Student: What is the target?

Tutor: Nitrogen regulatory protein P-II, a signalling protein of nitrogen metabolism, from the Terrabacteria group of bacteria.

Student: The target sequence is: MKEVMCIIRLNKVNKTKEALAEAGFPSITCRKVLGRGKKSIDKAYAEAYVEAGEIPPSSYGENLSERGRLIPKRFITLVVKDDEVKTVVDAVISVNSTGTPGDGKIFILPVDEVYRVRDGQSGESAI

The starting minibinder is: GIDVVKADDNEKKPIKEFNKGDKRIKITRYPDAGLIIVEEFDKDASEPSKILLIYYDGDDVDIFLVEN

The predicted pose of the binder on its target:
């Protein structure tokens, strides 16, 4: 199983949902997202934020939400079988790729299948 | 164009979890993919109320704040 996380343009959401439904994936989660454009940043500084579990007291951390030009986008996620990932990714690319910067990003993450096996059986009864 | 980033379970760091006030924080890291995922949960919620995605692309960092 893989989780496919897509960050796409606001005006492409409905067409993306339609393409995914036609490809056999009508059940998706869609949330609002605010994305910042590329910014040069010290990697050690970003890791300090992660270690603290919050924004460290610094000019970067204090400006995360206050830096102008947060760009509204949409966050679409679904969980699919490993052999379905290509179909999903291709459908999202076909709608969203325009050859311009900012078309979007797709993150493909491993998912642990055991999260539905609390009774020692396959997870069919969890549905 | 669209960037496609694949994270591998082999590179995943141990998940860091802790409480911050009445919220639960979960941090997942994939160093080779350059991806950090910070999830904030209300108390007993099974789904995060906020997700912070941090993606390192060379010297640049992309930051995405996902809210309900």
């Amino acid at each position: 199983m893989k989780e496919v996380m897509c960050i796409i343009r606001l005006n492409k959401v409905n067409k993306t949902k339609e393409a995914l439904a036609e490809a056999g994936f009508p059940s998706i989660t869609c949330r609002k997202v605010l994305g910042r454009g590329k910014k040069s940043i010290d990697k050690a500084y970003a890791e300090a934020y992660v270690e603290a579990g919050e924004i460290p007291p610094s000019s970067y951390g204090e400006n995360l939400s206050e830096r102008g030009r947060l760009i509204p986008k949409r966050f679409i996620t679904l969980v699919v079988k490993d052999d379905e990932v290509k179909t999903v990714v291709d459908a999202v690319i076909s709608v969203n790729s325009t050859g311009t910067p900012g078309d979007g990003k797709i993150f493909i993450l491993p998912v642990d299948e055991v999260y539905r096996v609390r009774d020692g059986q396959s997870g069919e009864s969890a549905i | 164009g669209i960037d496609v980033v694949k994270a591998d379970d082999n590179e995943k760091k141990p998940i860091k979890e802790f409480n911050k006030g009445d919220k639960r924080i979960k941090i997942t890291r994939y160093p080779d993919a350059g991806l950090i995922i910070v999830e904030e949960f209300d108390k007993d919620a099974s789904e995060p109320s906020k997700i912070l995605l941090i993606y390192y692309d060379g010297d640049d960092v992309d930051i995405f704040l996902v809210e309900n």

Where does it sit?

Tutor: Its first strand pairs with the target's strand around I106 and I108, its last with the stretch from K32 to R36, and its sheet meets target F75, F107 and the helix carrying V50. Structures and outcomes here are computed, not measured, with binding changes reflecting how a model rates each interface.

Student: Which binds more strongly, the start or a candidate with binder changes A7F, R29Q, L35Y and I54L?

Tutor: The start, predicted far stronger. The candidate cannot be placed reliably. Bulkier rings may crowd the site where A7 pairs with target I108 and L35 touches target F107, but no change is isolated.

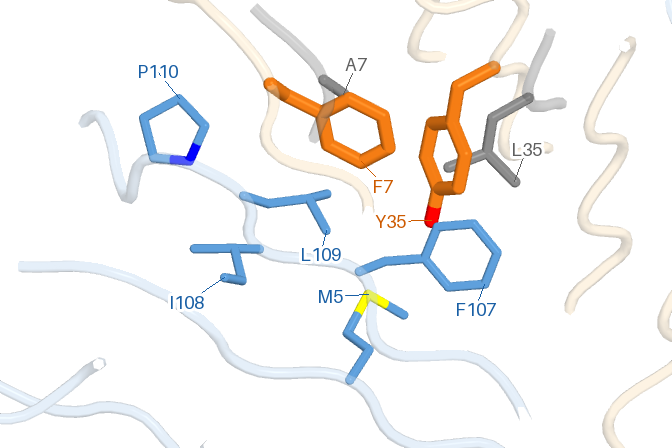
A7F and L35Y near target F107 and I108, with old side chains gray, new ones orange and target residues blue. These views use one predicted model apiece and draw its polar contacts as dashes; only those that persist from model to model count as bonds in the text.

Student: What do S49D and I63V do?

Tutor: Nothing appreciable, as predicted. D49, like serine, only grazes target R31. V63 loses target Y60 but keeps its backbone bond to target R36.

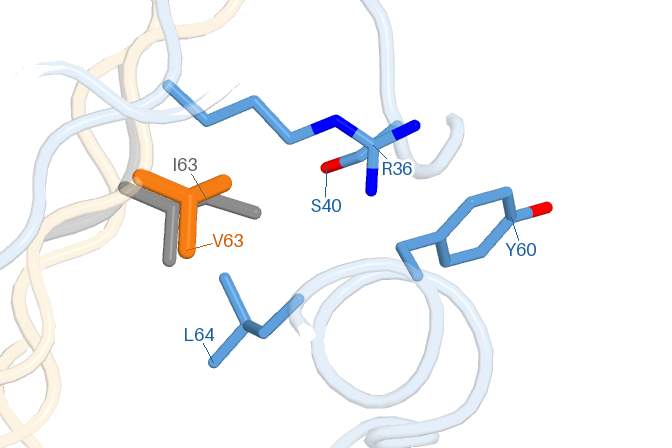
I63V beside target R36 and Y60.

Student: True or false: G1D, F18Y, I51M and L52F strengthen binding.

Tutor: False; predicted binding is essentially unchanged. D1 adds contact with target G99, Y18 hydrogen-bonds to target G53, and M51 and F52 reach target M5 and I55. Extra contacts need not help.

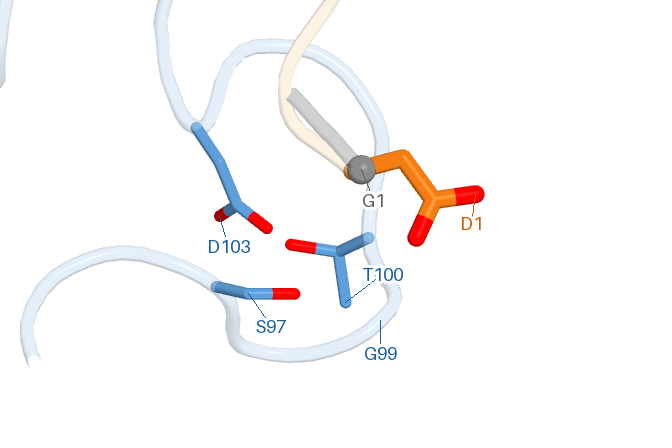
G1D near target G99, T100 and D103.

Student: Is a candidate with V5S, I51M, Y56F and E67N predicted to be better?

Tutor: No, comparable. F56 loses target K43 and A46, while N67 gains a hydrogen bond to target S58. S5 keeps valine's backbone bonds to target I106 and I108, which need no particular side chain.

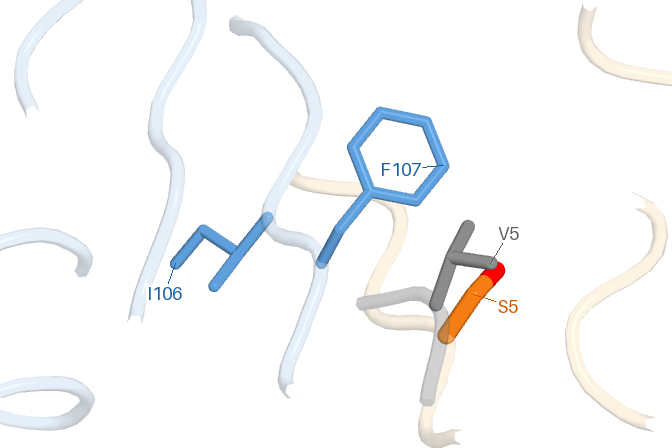
V5S beside target I106 and F107.

Student: Up, down or flat for D57E with E67D?

Tutor: Flat, the model predicts. Both stay acidic: E57 merely brushes target K105, and D67 keeps its pairing with target K32 while adding a bond to target S58.

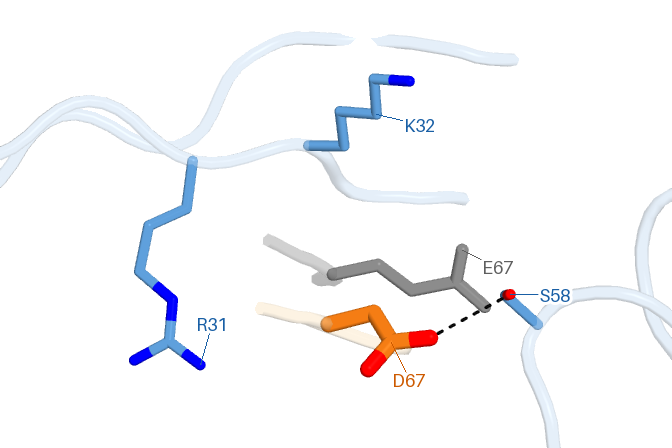
E67D near target R31, K32 and S58.

Student: Rank I2M, L35H, V61A and V66R against the running best.

Tutor: The running best, still the start, is predicted far stronger, and the candidate has no dependable placement. V66 rests against target V33 and F75 beside R31, plausibly a poor home for positive charge, and histidine makes the contact with target F107 more polar. Any of the changes could be responsible.

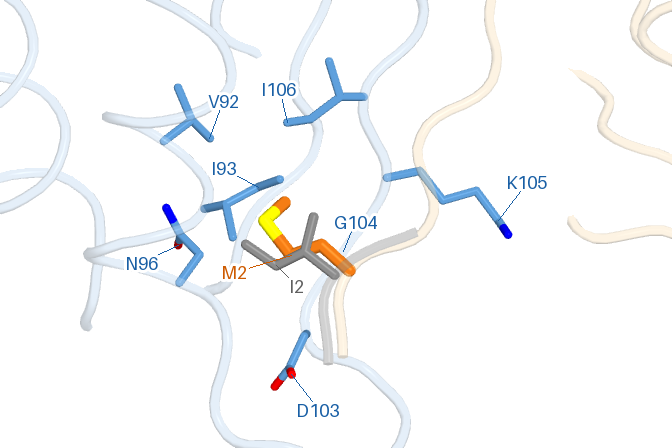
I2M near target I93, N96 and I106.

Student: A verdict on K16H, K20R, I27D and Y30D?

Tutor: Decline, predicted to be large. R20 keeps the salt bridge to target E54, but H16 loses the one to target E51. D27 nearly lets go of target V50, and D30 leaves target L109 and P110. Acids probably suit these nonpolar surfaces badly.

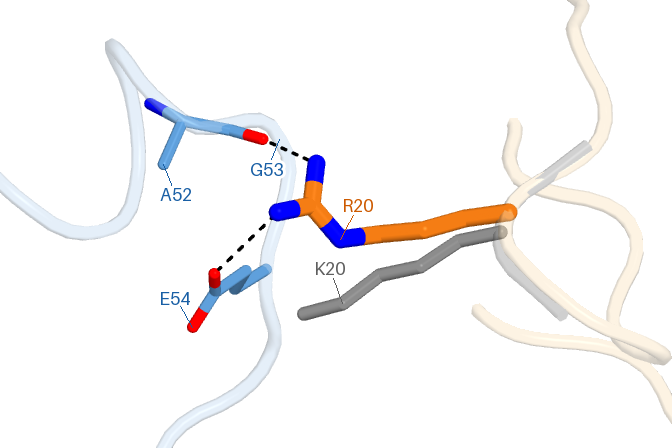
K20R near target A52, G53 and E54, with the old binder overlaid on the new pose.

Student: True or false: I2Y with D60L strengthens binding.

Tutor: False; predicted binding hardly moves. Y2 keeps isoleucine's contacts and adds hydrogen bonds to the backbone of target I7 and D103, so a ring seems to fit. L60 settles against target K38 to S40.

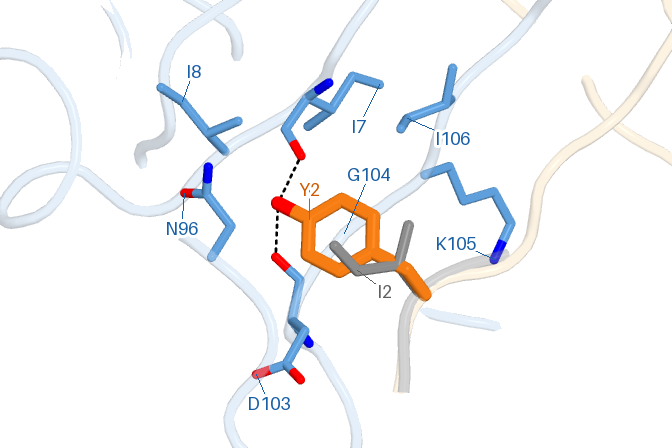
I2Y near target I7, D103 and I106.

Student: Is K13A with L65K predicted to be better?

Tutor: No, about equal. Position 13 has no steady contact either way. K65 keeps the backbone pairing with target L34 and adds a salt bridge to target E62, without evident benefit.

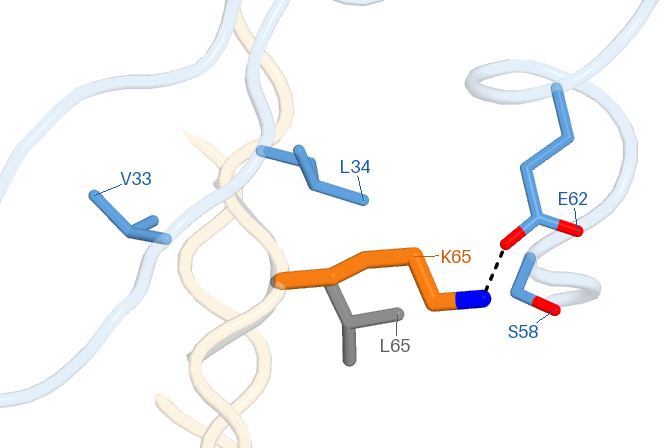
L65K near target L34 and E62.

Student: Up, down or flat for R29E with L65I?

Tutor: Predicted flat. Reversing the charge at 29 loses the salt bridge to target E51, while I65 gains target P56 and L70. Either that bridge is dispensable or the effects cancel.

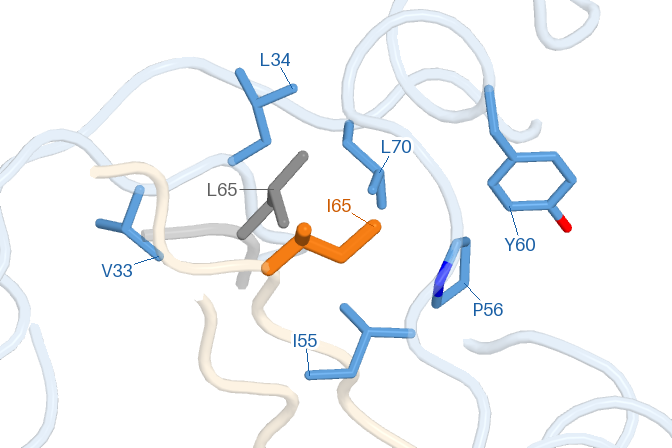
L65I near target L34, P56 and L70.

Student: Which is stronger, the running best or I2V with K16R?

Tutor: The candidate, by prediction, so both changes carry forward. V2 touches the same target residues as isoleucine, including I93 and I106. R16 keeps the salt bridge to target E51 but loses the bond to its backbone. Elsewhere, binder K20, I25 and V38 gain target A52, G53 and V50. The contacts don't settle which change helps.

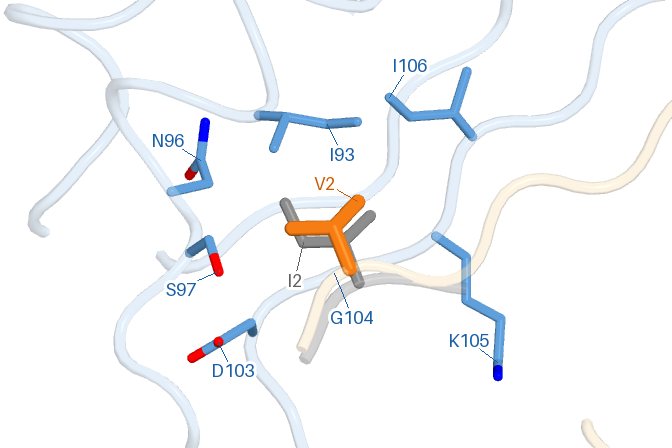
I2V near target I93, N96 and I106.

Student: A verdict on V5W with E67Q?

Tutor: Decline, in the prediction, against the new running best. W5 retains its strand pairing and target F107, though its bulk may disturb the fit: binder D9 and Y30 both lose target P110. Q67 drops the hydrogen bond E67 now makes to target S58.

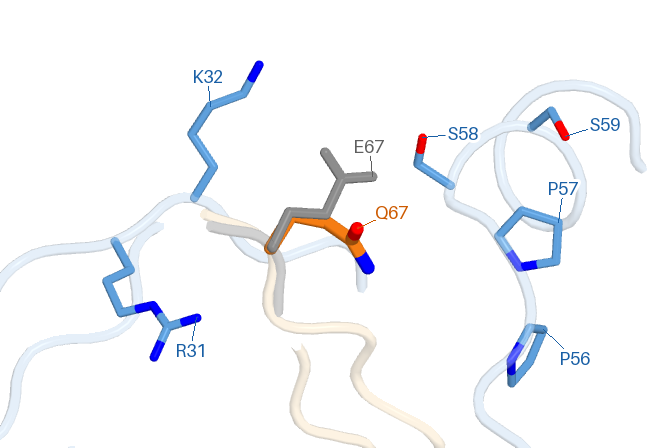
E67Q near target R31, K32 and S58.

Student: True or false: Y30I with E40T strengthens binding.

Tutor: False; predicted binding weakens. Position 30 trades target P110 for L109, and T40 loses a faint touch on target I55. Tyrosine's broad ring may cover this patch better, though it never changes alone.

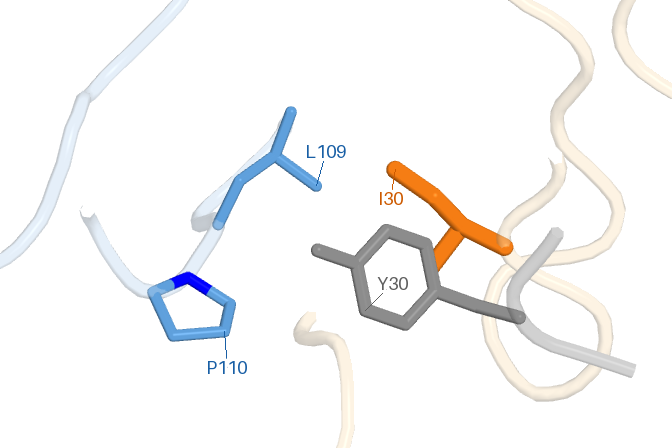
Y30I beside target L109 and P110.

Student: Is a candidate with G1F, D62V, I63K and F64L predicted to be better?

Tutor: No, far worse, with no trustworthy pose. Valine cannot keep D62's salt bridge to target K105, lysine brings positive charge near target R36, and leucine removes the ring lying against target I7, G35 and F107. Each is a plausible cause, as is bulk at position 1.

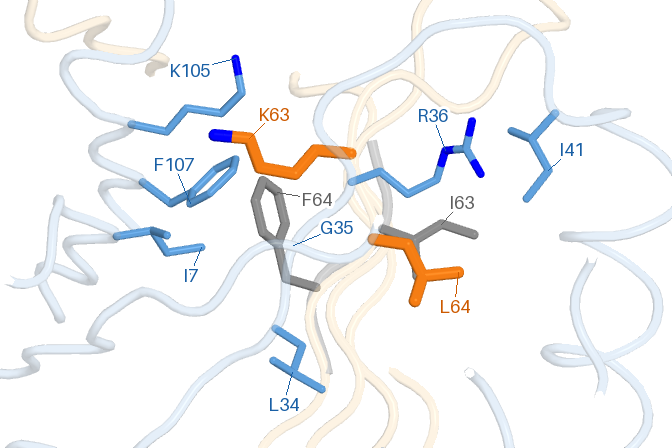
F64L and I63K near target I7, R36, K105 and F107, with the variant overlaid on the earlier pose.

Student: Up, down or flat for K26A, K50I, V61Y and E67D?

Tutor: Down, as modelled. Position 26 makes no steady contact. I50 moves from target I55 to P57 and S58, Y61 loses target K43 but pairs with K39, and D67 loses target R31 and S58. Binder K20 also loses its bridge to target E54. E67D was tolerated earlier, so context may matter.

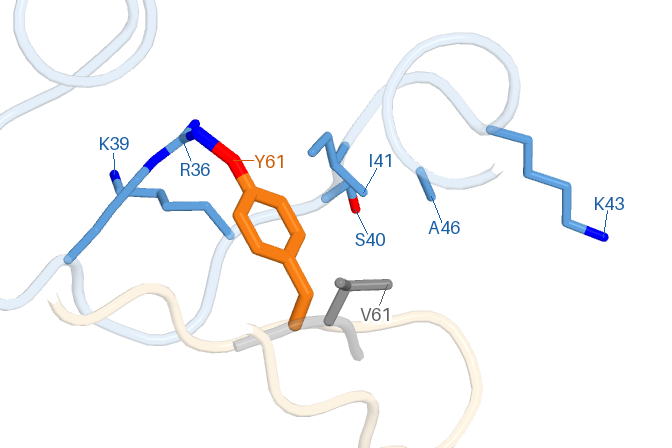
V61Y near target K39, I41 and K43.

Student: Rank A7V, E11D, K50R and I63L against the running best.

Tutor: The candidate appears stronger in the prediction, and its changes are kept. V7 retains its pairing with target I108 and adds nonpolar contact with target L109 and P110. R50 adds hydrogen bonds to the backbone of target I55 and P56. D11 stays out of contact, and L63 keeps target I41 but loses the backbone bond to R36. V7 and R50 are plausible contributors, though neither is isolated.

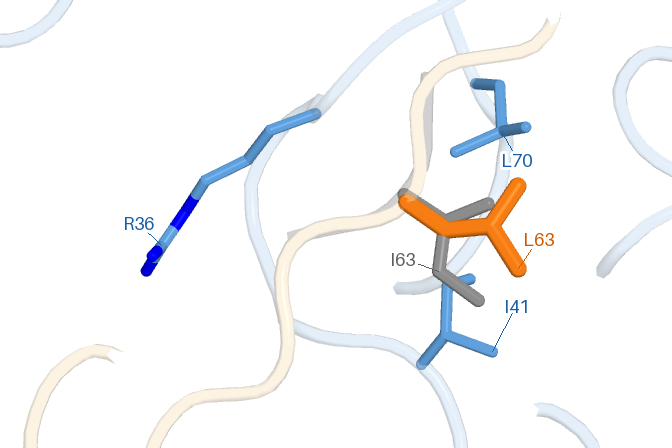
I63L near target R36, I41 and L70.

Student: Which design is best overall?

Tutor: That one, combining I2V, A7V, E11D, K16R, K50R and I63L. It has a confidently modelled interface and is predicted to bind better than the start: GVDVVKVDDNDKKPIREFNKGDKRIKITRYPDAGLIIVEEFDKDASEPSRILLIYYDGDDVDLFLVEN

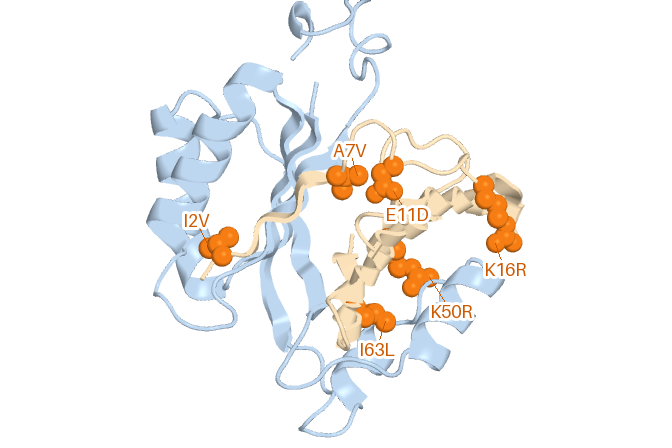
The final complex, with the target pale blue, the binder pale orange and side chains differing from the start as orange spheres.

Student: So what does this target want?

Tutor: The predictions favor backbone pairing on both edges: binder positions 3 to 7 along target G104 to I108, and 65 and 67 along target L34 and K32. Between them, they favor a nonpolar face, with binder L35 and Y55 on target F107, I51, L53 and V66 on target F75, F64 on target I7, and Y30 near target L109. Compact valines suit positions 2 and 7. Around this, they favor acids at 3 and 62 for target K105, and basic residues at 16, 20 and 50 for the target's E51 to P56 stretch.

They argue against large rings at 5 and 7, replacing L35 or Y30, and charges at 27, 63 or 66. Those changes all came in groups, so each warning is an inference.